Student: The target is the ribonuclease VapC from Treponema: MKAIYLLDTNVISEFAKKIPNEHVLERYYANETRCAIPAVVWQELIYGLEKMPEGKGRCIVADAIENLRSNMDIIPYDAFAAGICGELLARCDAAGTPSSYADTQIAAIAVANNMILVTHNERDFAALCKISMLKIEDWAR

The starting nanobody, numbered sequentially, is: EVQLVESGGGVVQPGGSLRLSCVASRISDSLIIMAWYRQTPGNQRDWLATITIGGSTFYADSVKGRFTVSRDNAKNTVYLQMNSLRPEDTALYYCRDFLFGYWGQGTLVTVSS

Predicted structure:
């Protein structure tokens, strides 16, 4: 089945919390086979792992990341997405609402693949939604 | 690092009941979220039920009201009580710790006369 939901880092992080948000869990499990993560989020997960000191904690996180890679598509930041990202950055600048490179890259991947971005931080993407076809859902509600 | 072993499968008549068990073979404070899935040949694994360490439960519509997930944290064990079984429940059943678990061998449930 083709993925239609693109998960931001804060959604993935929910699953590592001691008390995960139940709404996020319910939506994830109902849509598990339709979820993917963007390469930019994958980069953030690997960076976080590589910063951890050696030990049991690092090993647990490494296992979780490997399991995630084995069970979920990682959507590339390719030339098409990069072209879209450049346009989105320029549009946000022209609108007086600049967006970070990382957030705009994630948005560009979602737009390039006609996916819905799932994030707890709708505010961070509000400007991008106004100037593009980006669709967002917040599963924490 | 975490190994999960499913058991309790077998052959049962329609309308019957079975209780599946999933035992963690290693220590894990990371067994925060446990889920049950099933798979028929040639199809994707279907999510059935999830239970959190705090006892909150969620169910797929296809099994709601018939299946109950529970856990015994002292034994690192999760259970799936399956009632009112139907032929379409015939499948290989898996349990999984959320992001930290790997798919195991599963336990076969066959519902037939």
């Amino acid at each position: 089945m083709k993925a239609i939901y693109l998960l931001d880092t804060n959604v993935i992080s929910e699953f590592a919390k001691k008390i995960p948000n139940e709404h996020v869990l319910e939506r994830y499990y109902a849509n598990e086979t339709r979820c993917a993560i963007p390469a930019v989020v994958w980069q953030e997960l690997i960076y976080g792992l590589e910063k951890m000191p050696e030990g049991k904690g690092r090993c647990i996180v490494a296992d979780a990341i490997e399991n995630l890679r084995s069970n979920m598509d990682i959507i590339p930041y390719d030339a098409f997405a990069a072209g879209i990202c450049g346009e989105l950055l320029a549009r946000c600048d022209a609108a007086g609402t600049p967006s970070s490179y990382a957030d705009t890259q994630i948005a560009a991947i979602a737009v390039a693949n006609n996916m819905i971005l799932v994030t707890h931080n709708e505010r961070d993407f509000a400007a991008l939604c106004k100037i593009s076809m980006l669709k967002i859902e917040d599963w924490a509600r | 690092e975490v190994q999960l072993v499913e058991s309790g499968g077998g052959v049962v008549q329609p309308g019957g009941s079975l209780r599946l068990s999933c035992v963690a073979s290693r220590i894990s404070d990371s067994l925060i979220i446990m889920a049950w899935y099933r798979q028929t040949p040639g199809n994707q694994r279907d999510w059935l039920a999830t239970i959190t360490i705090g006892g909150s439960t969620f169910y797929a519509d296809s099994v709601k009201g018939r299946f109950t997930v529970s856990r015994d944290n002292a034994k690192n064990t999760v259970y799936l009580q399956m009632n009112s079984l139907r032929p379409e429940d015939t499948a290989l059943y898996y349990c999984r710790d959320f992001l930290f678990g790997y798919w195991g061998q599963g336990t076969l449930v066959t519902v037939s006369s």

Every structure and binding outcome here is computed, not measured by experiment.

What happens in the first trial, I33V+F98L+Y102W?

Tutor: It is a far poorer predicted binder, with no reliable pose. In the baseline, binder I33 in CDR1 rests against target F15, P20, L25 and Y29, and F98 in CDR3 also meets F15. Shrinking both may underfill this hydrophobic patch. Binder Y102 has no steady contact to lose.

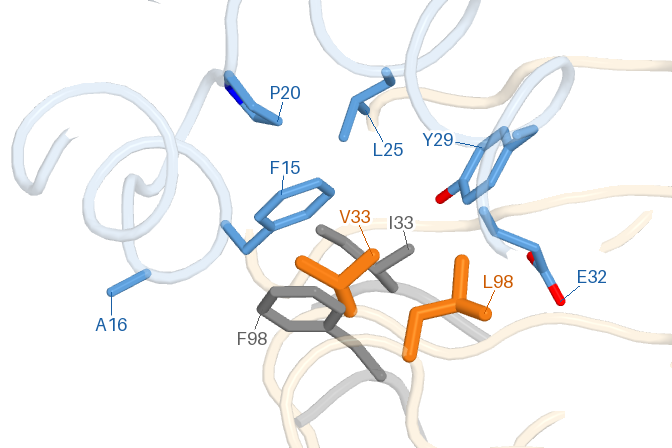
I33V and F98L near target F15, P20, L25 and Y29, with old side chains gray, new ones orange and target residues blue. The close-ups each come from a single predicted structure, whose polar contacts are dashed; the description keeps to bonds found in a majority of the models.

Student: What about S56F+L99G+G101K?

Tutor: That is predicted to be very damaging, leaving no dependable pose. Binder S56 in CDR2 hydrogen-bonds to target E22, which a phenylalanine side chain cannot do. L99 bonds to target N67 through its backbone, so glycine could keep that bond, though it may loosen the loop.

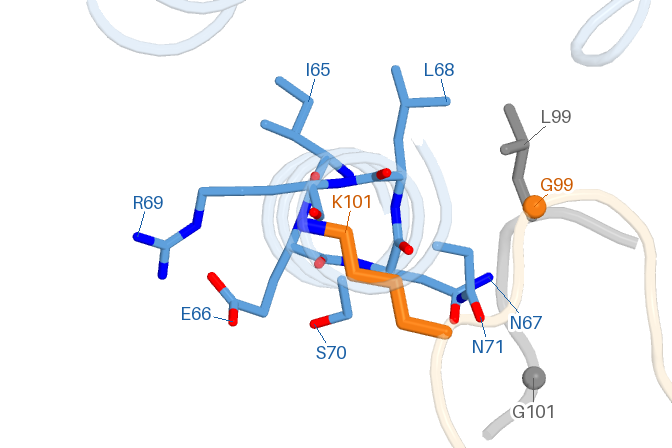
L99G and G101K, overlaid on the baseline pose, near target N67 and N71.

Student: And F98D+G101P+Y102D?

Tutor: It underperforms badly in silico, with no convincing placement. Aspartate puts a charge where the binder's ring meets target F15, and proline restricts the CDR3 backbone beside target N67. Either could be responsible.

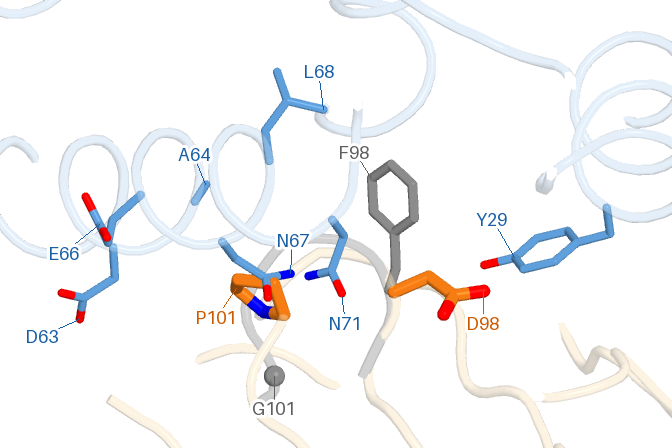
F98D and G101P, overlaid on the baseline pose, near target Y29, A64 and N67.

Student: How does G54N+F100L fare?

Tutor: It is a better predicted binder and becomes the baseline. N54 in CDR2 grazes target I19, where glycine had no steady contact. F100 packed against target I60 and A64, while leucine only brushes I60, D63 and N67. These light contacts don't readily explain the gain.

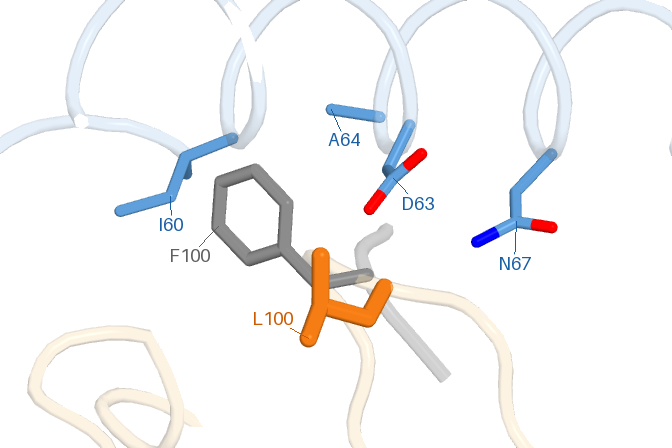
F100L beside target I60, D63, A64 and N67.

Student: What does D29N+R96M+L99E do?

Tutor: It is predicted to be severely damaging, and the pose becomes uncertain. Methionine cannot keep binder R96's salt bridge to target E32. Glutamate also brings charge to where L99 now lies against target A64, a small nonpolar residue. Binder D29 has no stable contact.

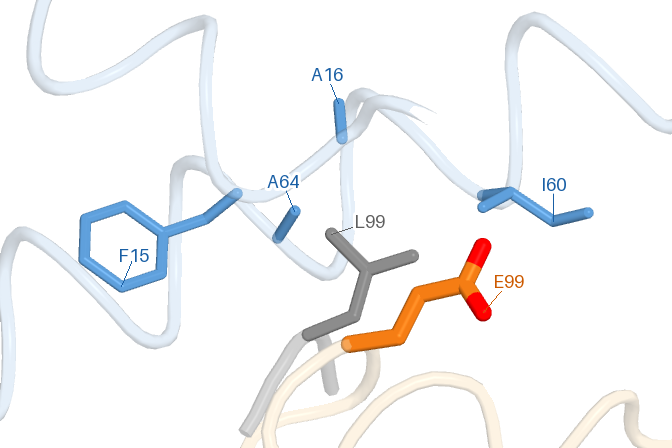
L99E, overlaid on the baseline pose, near target F15, A16, I60 and A64.

Student: Next is I33M+R96Y+F98V.

Tutor: This is a much poorer predicted binder, without a trustworthy pose. The binder again gives up its positive charge opposite target E32. It also loses the ring that now packs on target F15 and Y28, and reshapes neighboring position 33, so the blame can't be apportioned.

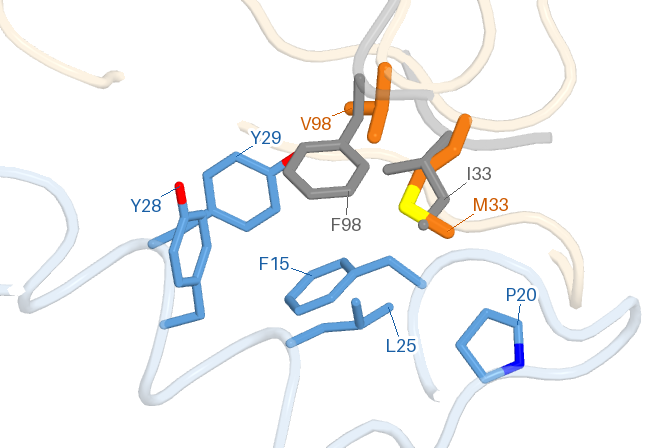
F98V and I33M, overlaid on the baseline pose, near target F15, P20, L25, Y28 and Y29.

Student: What comes of I32L+F98L?

Tutor: It underperforms heavily in silico, with no settled pose. Binder I32 only skims target A16, K17 and K18, making F98L the likelier cause. Leucine is hydrophobic but lacks a flat aromatic face to present to target F15 and Y28.

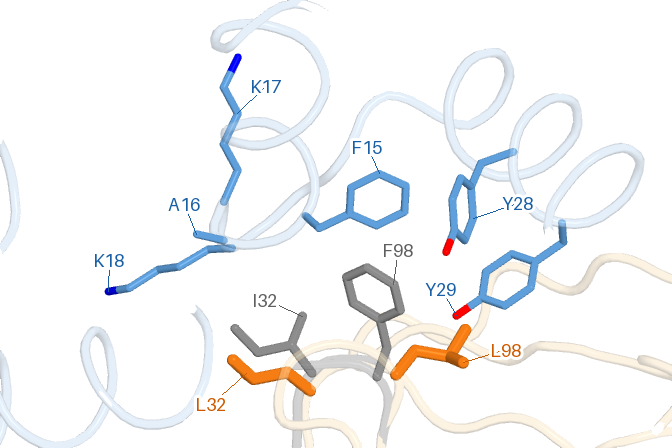
F98L and I32L, overlaid on the baseline pose, near target F15, K17, K18 and Y28.

Student: And I32K+F58I+F98L?

Tutor: Those mutations are predicted to be very damaging, and no clear pose emerges. Besides removing the F98 ring, they put a lysine near target K17 and K18, where like charges may repel. They also replace binder F58 in CDR2, which lies across target E22, L25 and E26.

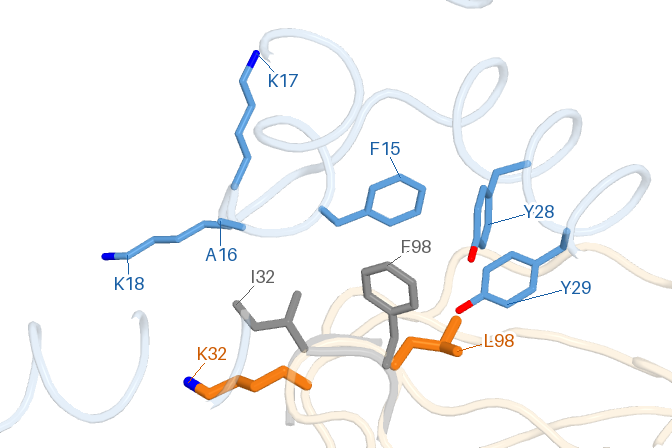
F98L and I32K, overlaid on the baseline pose, near target F15, K17, K18 and Y28.

Student: How about S56R+F58W+G101F?

Tutor: It is a far poorer predicted binder that can't be placed confidently. Arginine might seem a good partner for target E22, but all these mutations add bulk. They may crowd the target helix carrying E22 and L25, or the area around N67.

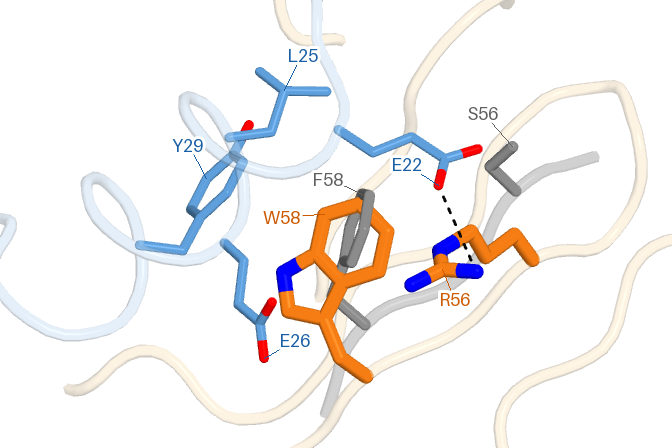
F58W and S56R near target E22, L25, E26 and Y29.

Student: What happens with D29Y+F58I+F98L?

Tutor: It strongly underperforms in silico, again without a reliable pose. Binder position 29 makes no steady contact, so suspicion falls on the lost rings: F58 against target L25, and F98 against F15 and Y28. F98L keeps recurring in variants that lose their pose, though never alone.

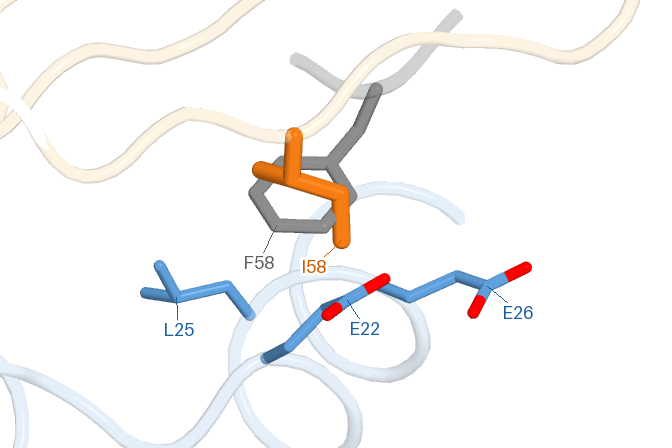
F58I beside target E22, L25 and E26.

Student: And T52L+I53T+F58L?

Tutor: This is a far better predicted binder, and these CDR2 mutations join the baseline. Binder T52 only grazed target L25, whereas leucine packs against it. I53 just brushed target K18, whereas threonine's hydroxyl can hydrogen-bond to its backbone, and a bond appears. L58 keeps L25 and E26 but lets go of E22.

Nearby, binder T50 gains a hydrogen bond to target Y29, N54 settles against I19, and F98 reaches L25. Binder I33 loses F15, L25 and Y29. The interface seems to resettle, and no single mutation can take the credit.

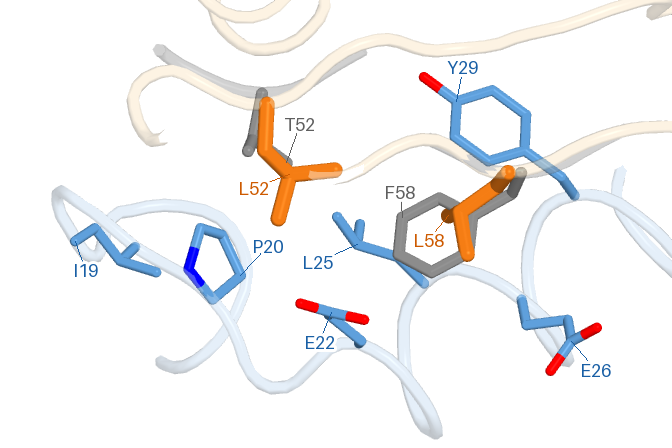
F58L and T52L near target P20, E22, L25 and E26.

Student: What does N54D+S56A+F98Y give?

Tutor: It is predicted to be highly damaging, with the pose left in doubt. The binder gains a charge beside target I19 and loses the hydroxyl that bonds to E22. Tyrosine keeps the ring at 98, but its hydroxyl may fit poorly among target F15, L25, Y28 and Y29.

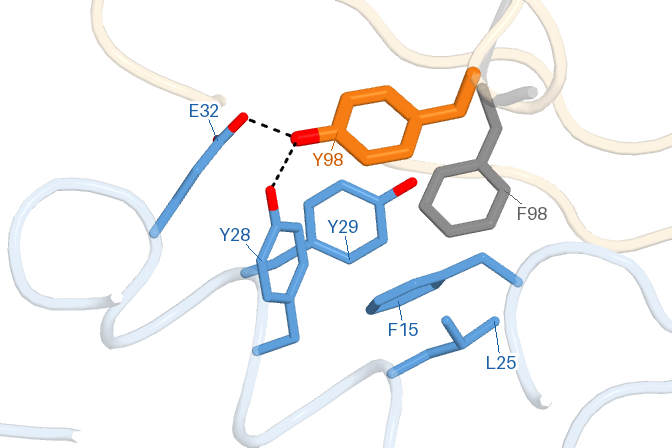
F98Y among target F15, L25, Y28, Y29 and E32.

Student: How does S56T+L58I+L100F do?

Tutor: It is a much poorer predicted binder, although it keeps a pose. Binder T56 touches target E22 without serine's hydrogen bond. I58 still meets L25 and E26, and F100 packs on I60 and D63, where leucine lay on D63 and A64.

Hydrogen bonds also vanish from binder T50 to target Y29, and from R96 and the F98 backbone to N67. Branching close to the backbone at 56 and 58, or the ring at 100, may nudge the binder out of alignment.

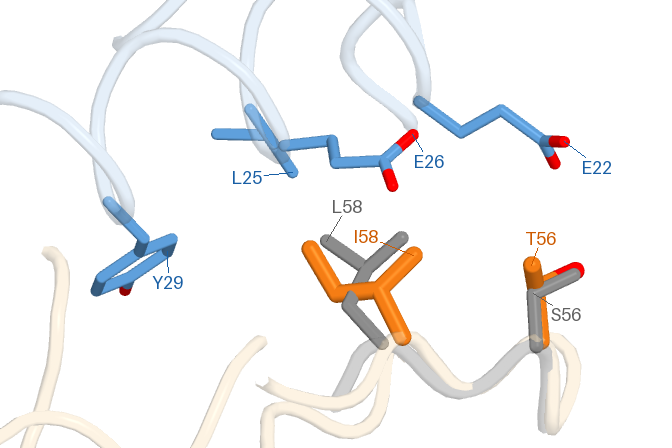
L58I and S56T near target E22, L25, E26 and Y29.

Student: What about L52F+T53V+G101P?

Tutor: It underperforms sharply in silico, with no credible pose. Valine matches threonine's shape but lacks the hydroxyl for bonding to target K18's backbone. Phenylalanine may be too large against target L25, and proline may distort CDR3.

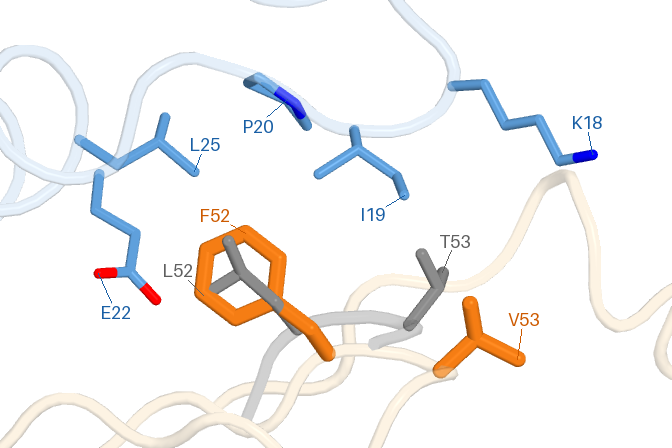
L52F and T53V near target K18, I19, P20 and L25.

Student: And S56E+F98I+G101A?

Tutor: This is predicted to be very damaging, and placement is again unreliable. Glutamate replaces the binder's hydrogen bond to target E22 with likely repulsion. Isoleucine removes the ring from the patch around target F15, and alanine reduces backbone freedom near N67.

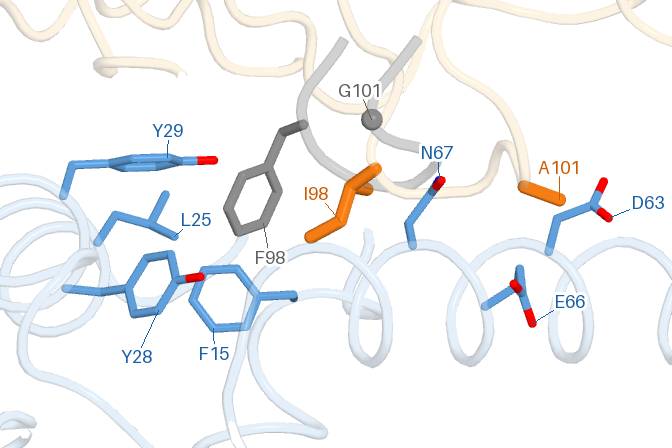
F98I and G101A near target F15, Y28, Y29 and N67.

Student: What happens with S28D+D29F+L100R?

Tutor: It outperforms the baseline in silico, and the mutations are kept. Binder L100 lay against target D63 and A64. Arginine packs on I60 and D63 and forms a salt bridge with D63, while binder Y102 now packs against and hydrogen-bonds to that same aspartate. Binder A35 loses target Y29, and R96 loses a hydrogen bond to N71.

Binder positions 28 and 29 have no steady contact before or after, so arginine is the likeliest contributor, though it isn't tested alone.

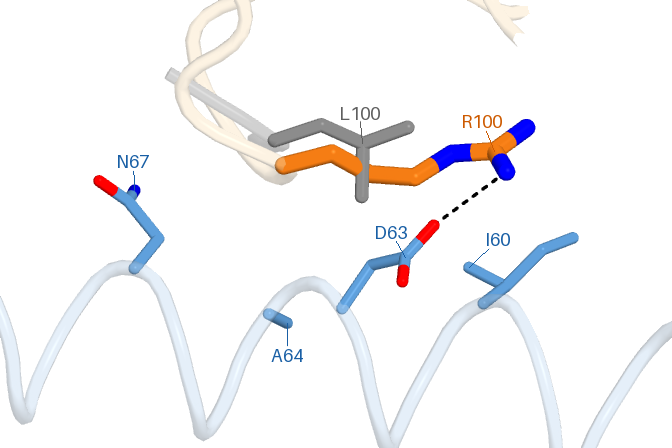
L100R beside target I60, D63, A64 and N67.

Student: Which design is best overall?

Tutor: That one, carrying S28D+D29F+T52L+I53T+G54N+F58L+F100R. It is a far better predicted binder than the start, with a confidently modelled interface: EVQLVESGGGVVQPGGSLRLSCVASRIDFSLIIMAWYRQTPGNQRDWLATILTNGSTLYADSVKGRFTVSRDNAKNTVYLQMNSLRPEDTALYYCRDFLRGYWGQGTLVTVSS

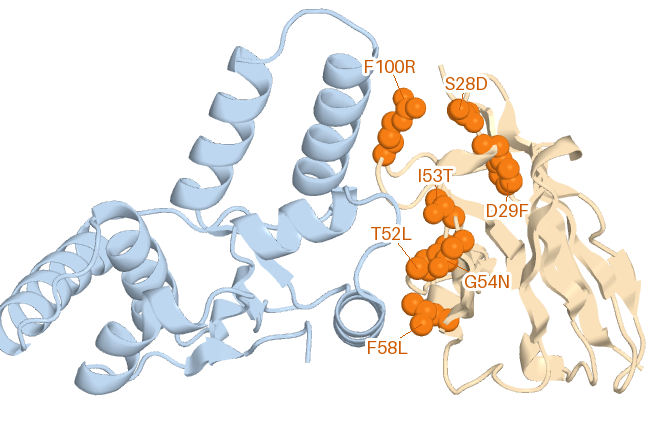
The final complex, with the target pale blue, the binder pale orange and side chains that differ from the start as orange spheres.

Student: So what does this target want from a binder?

Tutor: The predictions favor a hydrophobic center over target F15, L25, Y28 and Y29. Binder F98 spans that patch, with leucines at 52 and 58 on L25 and framework W47 on Y29. Binder I33 covers target P20, and L99 covers A16 and A64.

Around it, they favor arginines at binder 96 and 100, facing target E32 and D63. Hydroxyl-bearing residues supply hydrogen bonds: binder T50 to target Y29, T53 to the K18 backbone, S56 to E22, Y37 to E32 and Y102 to D63. Binder R96 and the backbone at 98 and 99 hold target N67.

They disfavor replacing F98, even with tyrosine, removing R96's charge, changing S56 or G101, and putting isoleucine at 58. Every such variant is a far poorer predicted binder, but each carries other mutations too, so these cautions remain inferences.